# Fitting a nanobody to a fatty acid degradation enzyme

How do you cover an oily patch of protein without stranding the charges and backbone groups around it? Our site, on a fatty acid degradation enzyme from Succinimonas, poses that problem to a 124-residue nanobody. Every structure here is computed, and every change in binding reflects how a predictive model scores the interface, with nothing measured.

Target: MKKFPDILKTVKSSRELKLILNIGKDLAWFEGHFPEMAILPGMVAVFWTEEYLRIYFAPNAAIKSVDNVRFMHPIFPDSVVELDIAISPETKTLHFKFCDPDSPDIWIYSSGVLRVV

Starting nanobody: QVQLQESGGGLEQAGDSLRLSCAASGLTLSSYYIGWFRQAPGKEREFVAYISAGGGATYYTNSVKGRFTISRDNAKNTVYLQMNSLKPEDTAVYYCAREVQVPDDGGYQLTFYWGQGTQVTVSS

This is the structural model for those sequences.
């Protein structure tokens, strides 16, 4: 059973990453959440951000806390979304934003500032 | 009245195993994603493990991968954390939590209902 979305496009610089993701209905994270309306769980946004932090920037990094994460709109199955990640190694922080790739500053699904170790 | 109650903590030696339990009264845990978090003295509460409502998906912080296993028994309305190969750095109060995530167009902070915690102490 699939735990990560398909990556449709990657744009990376030294400190920034933009991913265009296909959030397939076959993801294990939709199972049971919720029976009446499938939506992506909030913590899954953090889990994916942590994995991409490791893959693209810092293989040994981990997210320290999740206290500064906000959700504005639900992510439904079969959505195409953008994930923007910006790292600041000097402050040991990471900013992430899940957004509509066609309106990235207007339609935001979730965002947060995470502490990294 | 809804409560999450952790149990199974204790004093262990490095290399030992321990299983924590998270039981609920007043709600059916099989409808919720459940996480384990831990807090060492003077430190922030950190994520440990997470399990989907159906149990088909799990996620672990890197420092516990291969040593800890989260599981659920929906017939007993209980979530477990099996901790193997314990290390002194695993010493902490362990909390179970359910994510509060009803969809809302107005937005919300990521929040949890927390249990009361169970102390795990691992001596070298």

Numbering runs sequentially along each chain, not by an antibody scheme. Each mutant is built from and compared with the working design, the best one so far.

## G54→K and Q109→R

What does added positive charge in CDR2 and CDR3 do? Predicted affinity stays about level. G54 only grazes the target's E31, and lysine finds no lasting partner. Position 109 trades a glancing touch on the target's D67 and V69 for one on V69 and R70. Neither mutation is kept.

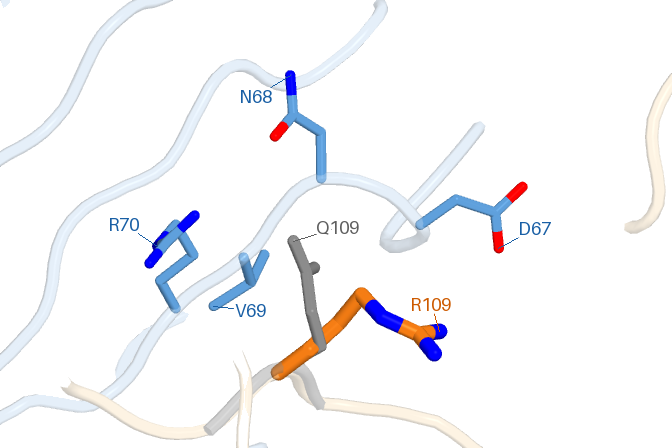
Q109→R near target D67, V69 and R70, with the old side chain gray, the new one orange and target residues blue. Here and below, any dashes link polar atoms that lie close in one sampled model; the text goes by what most predictions agree on, which may be fewer bonds.

## E99→K and L110→M

Suppose CDR3 takes a charge reversal and a more flexible hydrophobic residue? Predicted affinity is lower, and the mutant cannot be placed reliably. In the working design, E99 hydrogen-bonds to the backbone of target G42 and M43. L110 rests against target M43 and F71 and pairs its backbone with V69. Lysine cannot accept hydrogen bonds as glutamate does, but either mutation could be responsible.

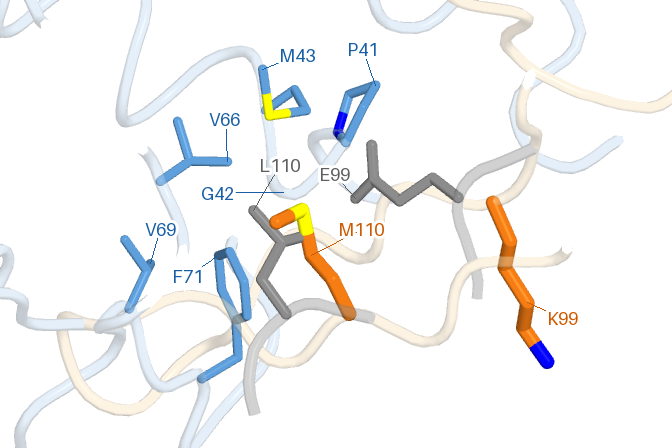
E99→K and L110→M laid onto the earlier pose, near target G42, M43, V69 and F71.

## Y59→H

Can a smaller ring stand in for this CDR2 tyrosine? The mutant is inferior by the score, with no dependable pose. Y59 lies against the target's W29 and F47 and hydrogen-bonds to E50. Histidine is shorter and more polar, and probably cannot do both jobs.

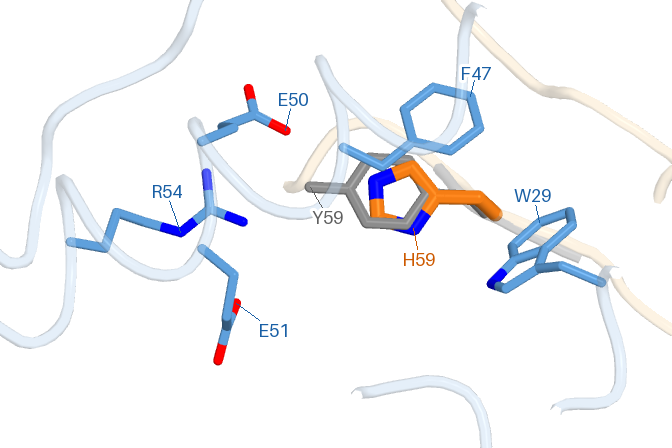
Y59→H beside target W29, F47 and E50.

## A53→M and A57→V

What if two CDR2 alanines grow? The score hardly moves. Methionine reaches the target's H33 and F34, where alanine only brushed G32. Valine keeps alanine's contacts with target A28 and W29 and adds M1 and K3. Meanwhile, the binder's F47 stops packing against target M43, as does Y108 against target F71, perhaps cancelling the gains. The working design stands.

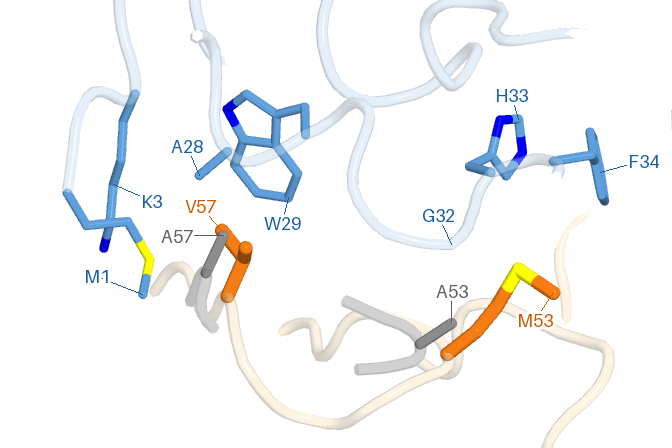
A53→M and A57→V among target M1, K3, A28, W29, H33 and F34.

## Y59→R and Y108→E

How do charges fare in place of tyrosines in CDR2 and CDR3? Predicted affinity falls, and the pose becomes uncertain. Besides removing the Y59 ring, this mutant removes Y108's, which leans on target F71 while their backbones hydrogen-bond. Charged groups are likely poor covers for aromatic surfaces, though we cannot divide the blame.

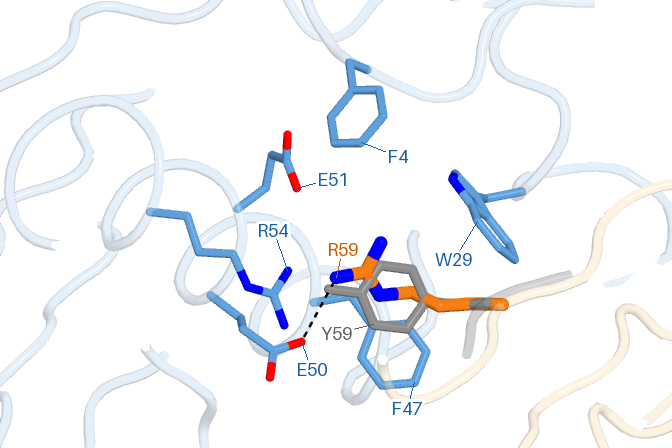
Y59→R near target W29, F47, E50 and R54.

## E99→R and D104→P

And if CDR3 exchanges two acids for arginine and proline? This mutant is inferior by the score and has no trustworthy pose. Arginine's side chain donates hydrogen bonds, so it is unlikely to replace E99 at the target's G42 and M43 backbone. D104 has no stable target contact, but proline could reshape the loop.

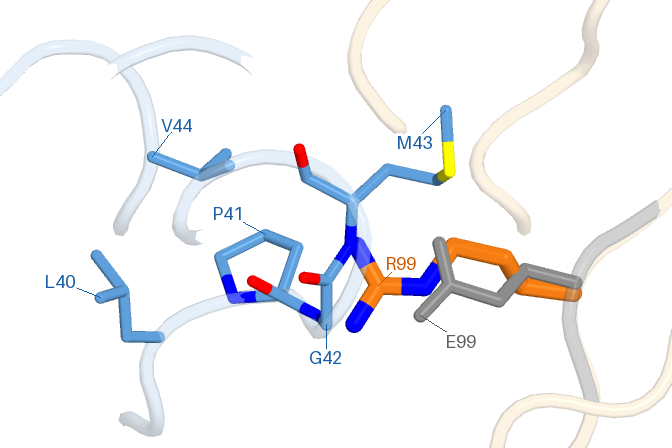
E99→R laid onto the earlier pose, near target G42 and M43.

## G56→S and Q109→R

What comes of a small hydroxyl in CDR2 alongside the CDR3 arginine? Predicted affinity is higher. G56 merely brushes the target's E31, whereas serine hydrogen-bonds to it. R109 still touches the target only lightly, and the binder's F112 gains contact with target V66. The serine bond is a plausible cause, although neither mutation is tested alone. Both enter the working design.

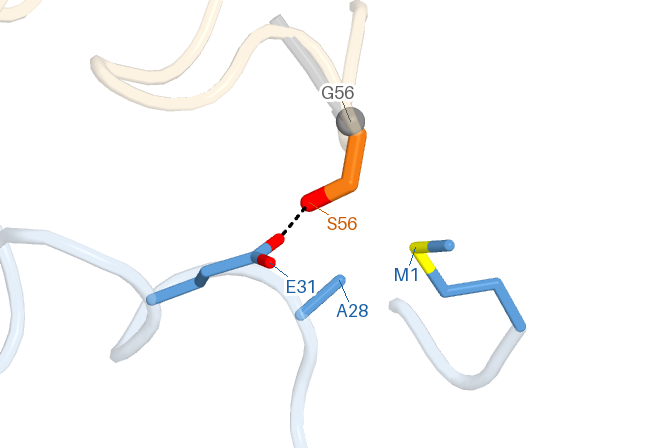
G56→S near target A28 and E31.

## S56→Q and E99→Q

Will glutamine serve at these CDR2 and CDR3 positions? Predicted affinity drops, and no reliable pose emerges. Glutamine may be too long to reproduce serine's bond to target E31. At 99 it keeps glutamate's shape but loses the charge facing the target's G42 and M43 backbone. All three replacements of E99 fare poorly, though each has a companion mutation.

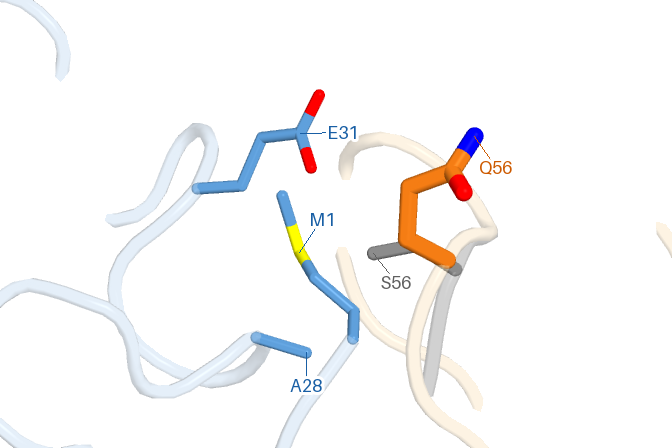
S56→Q near target A28 and E31.

## G54→K and Y108→L

What happens when the CDR2 lysine is paired with a CDR3 leucine? The mutant is far superior by the score. K54 now lies against target E31, which glycine hardly reached. L108 preserves the backbone bond to target F71, so that bond needs no tyrosine ring. These modest changes do not explain so large a gain. K54 made no steady contact earlier, so its surroundings may matter. We keep both mutations.

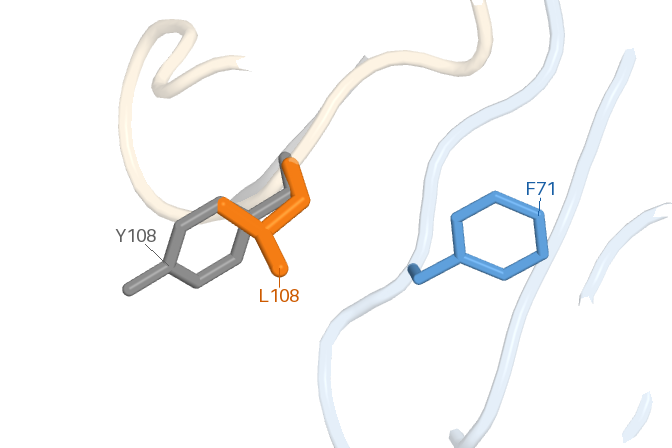
Y108→L beside target F71.

## Y50→F and T58→Q

What if CDR2 gives up two hydroxyls? Predicted affinity is essentially unchanged. Phenylalanine covers target M43 and F47 as tyrosine does, suggesting that the hydroxyl is dispensable. Position 58 bonds to target K3 through its backbone, which glutamine also supplies. The binder's Y33, in CDR1, shifts its contacts from target W29 and E31 to M43. Neither mutation is carried forward.

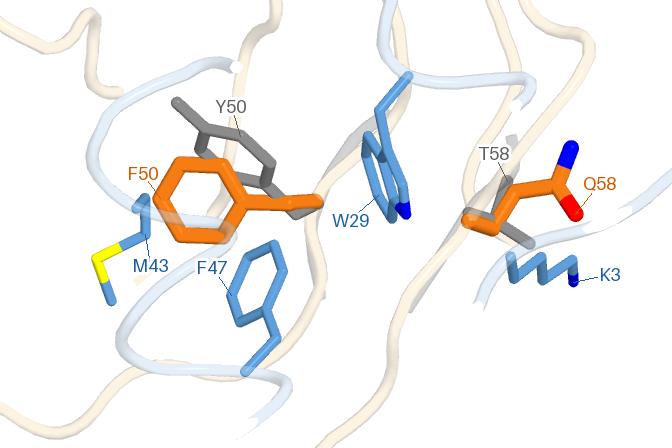
Y50→F and T58→Q near target K3, W29, M43 and F47.

## A57→L and Y59→T

Can CDR2 move bulk from one position to another? The score comes out about even. Threonine retains contact with target F47 but gives up W29 and all of tyrosine's hydrogen bonds, including those to E50 and R54. Leucine adds target M1 and K3 to alanine's A28 and W29. The pose shifts, bringing the binder's framework F37 against target M43 and V66. Y59 is therefore replaceable here, perhaps because other packing compensates. The working design stays as it is.

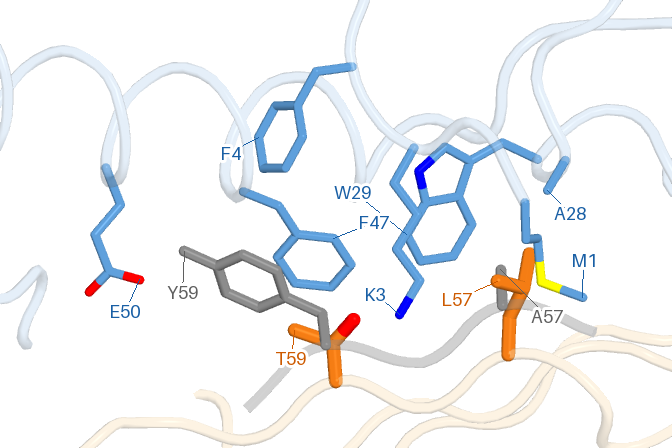
A57→L and Y59→T near target M1, K3, W29, F47 and E50.

## A53→K

What does a second lysine do in CDR2? Predicted affinity rises. Alanine only grazes target G32, while K53 hydrogen-bonds to E31 through its backbone. The binder's G55 gains a similar bond, S52 settles against E31, and Y50 reaches target W29, though Y33 and Y59 lose some contacts. No salt bridge appears, so the lysine may help by settling the loop around the acid. It joins the working design.

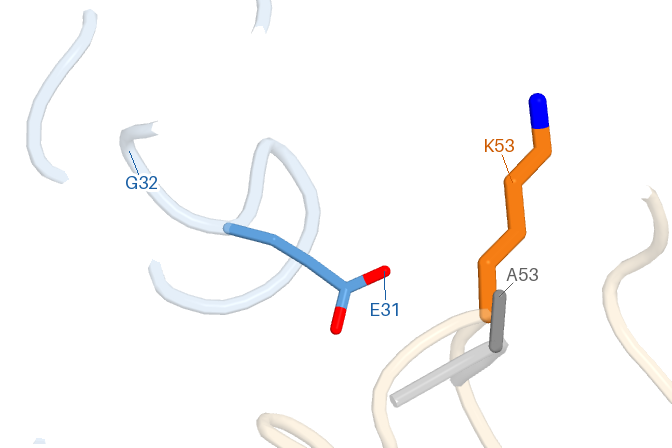
A53→K beside target E31 and G32.

## Y59→R and G107→F

How does arginine in CDR2 fare with a new ring in CDR3? The mutant is inferior by the score. Yet R59 still contacts target W29 and F47, and replaces tyrosine's hydrogen bond with salt bridges to E50 and E51. F107 packs against target R70 and M72, where glycine barely brushed R70 and F71. Arginine also sits near the target's positive R54, and that repulsion or the loss of glycine's flexibility may outweigh the new contacts.

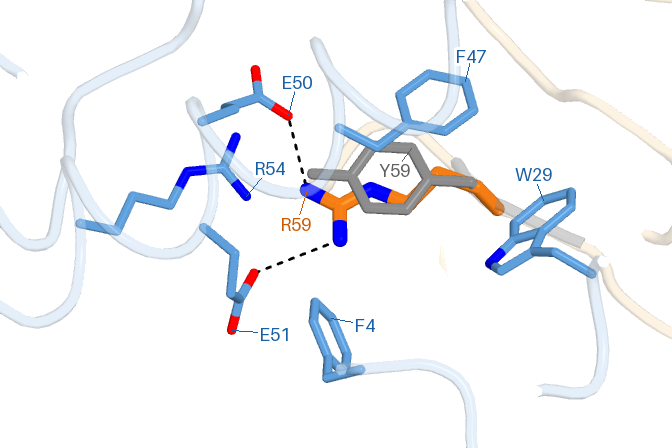
Y59→R among target W29, F47, E50, E51 and R54.

## S52→M

Is there room for a longer, oilier side chain at this CDR2 position? Predicted affinity is lower. Methionine keeps serine's contacts with target W29 and E31 and adds P41, but forfeits the hydrogen bond to E31. The binder's Y33 also loses its hold on W29, and E99 its bond to target G42. The bulk seems to disturb its neighbours.

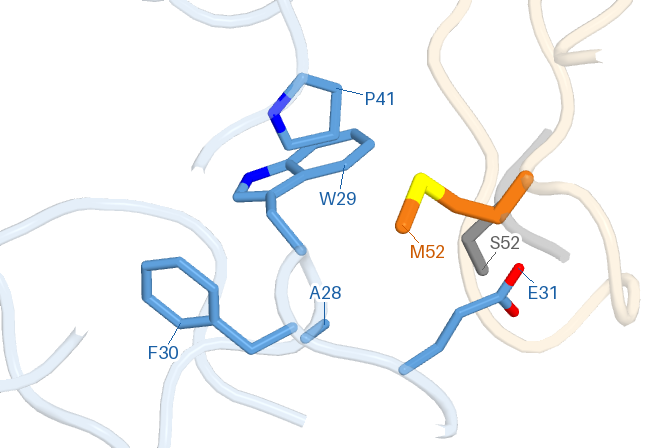
S52→M near target W29, E31 and P41.

## Y50→M and G107→N

What about a flexible chain for a CDR2 ring, with an amide in CDR3? Predicted affinity is far lower. Methionine still touches target M43 and F47 but loses tyrosine's contact with W29. Asparagine adds contact with target M72. Since phenylalanine is tolerated at 50, the missing ring is one suspect. The missing glycine is another, as both mutants that replace G107 score lower.

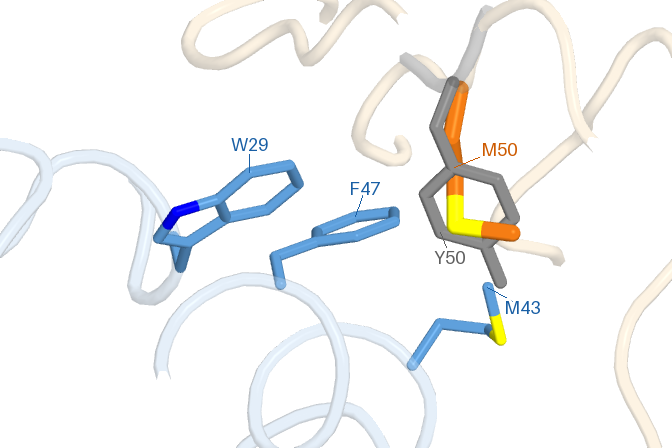
Y50→M near target W29, M43 and F47.

## What this target wants

The best design carries A53→K, G54→K, G56→S, Y108→L and Q109→R. It has a confidently modelled interface and is far superior to the start by the score.

Final nanobody: QVQLQESGGGLEQAGDSLRLSCAASGLTLSSYYIGWFRQAPGKEREFVAYISKKGSATYYTNSVKGRFTISRDNAKNTVYLQMNSLKPEDTAVYYCAREVQVPDDGGLRLTFYWGQGTQVTVSS

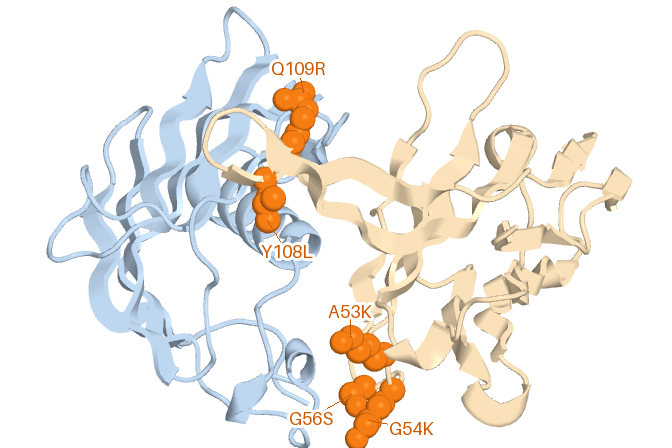
The final complex, with the target pale blue, the binder pale orange and side chains that differ from the start as orange spheres.

The predictions favor a CDR2 that surrounds target E31 with hydrogen bonds, from small serines at 52 and 56 and from the backbone of 53 through 56, with lysines at 53 and 54. Over the target's W29, M43 and F47 they favor aromatic cover from binder positions 50 and 59, supported by the binder's Y33 and F47, which are never varied. Either tyrosine or phenylalanine serves at 50. Tyrosine is the safest choice at 59, where threonine breaks even only alongside L57 and a shifted pose.

In CDR3, the predictions favor keeping glutamate at 99 against the target's G42 and M43 backbone. Leucines at 108 and 110 pair their backbones with the target strand at F71 and V69, while L110 and F112 cover M43.

They disfavor histidine at 59 and methionine at 52. Less certainly, because the mutations come in pairs, they disfavor arginine at 59, methionine at 50, and replacing E99 or G107. Extra packing or salt bridges do not by themselves promise higher predicted affinity, so always ask what a new side chain displaces.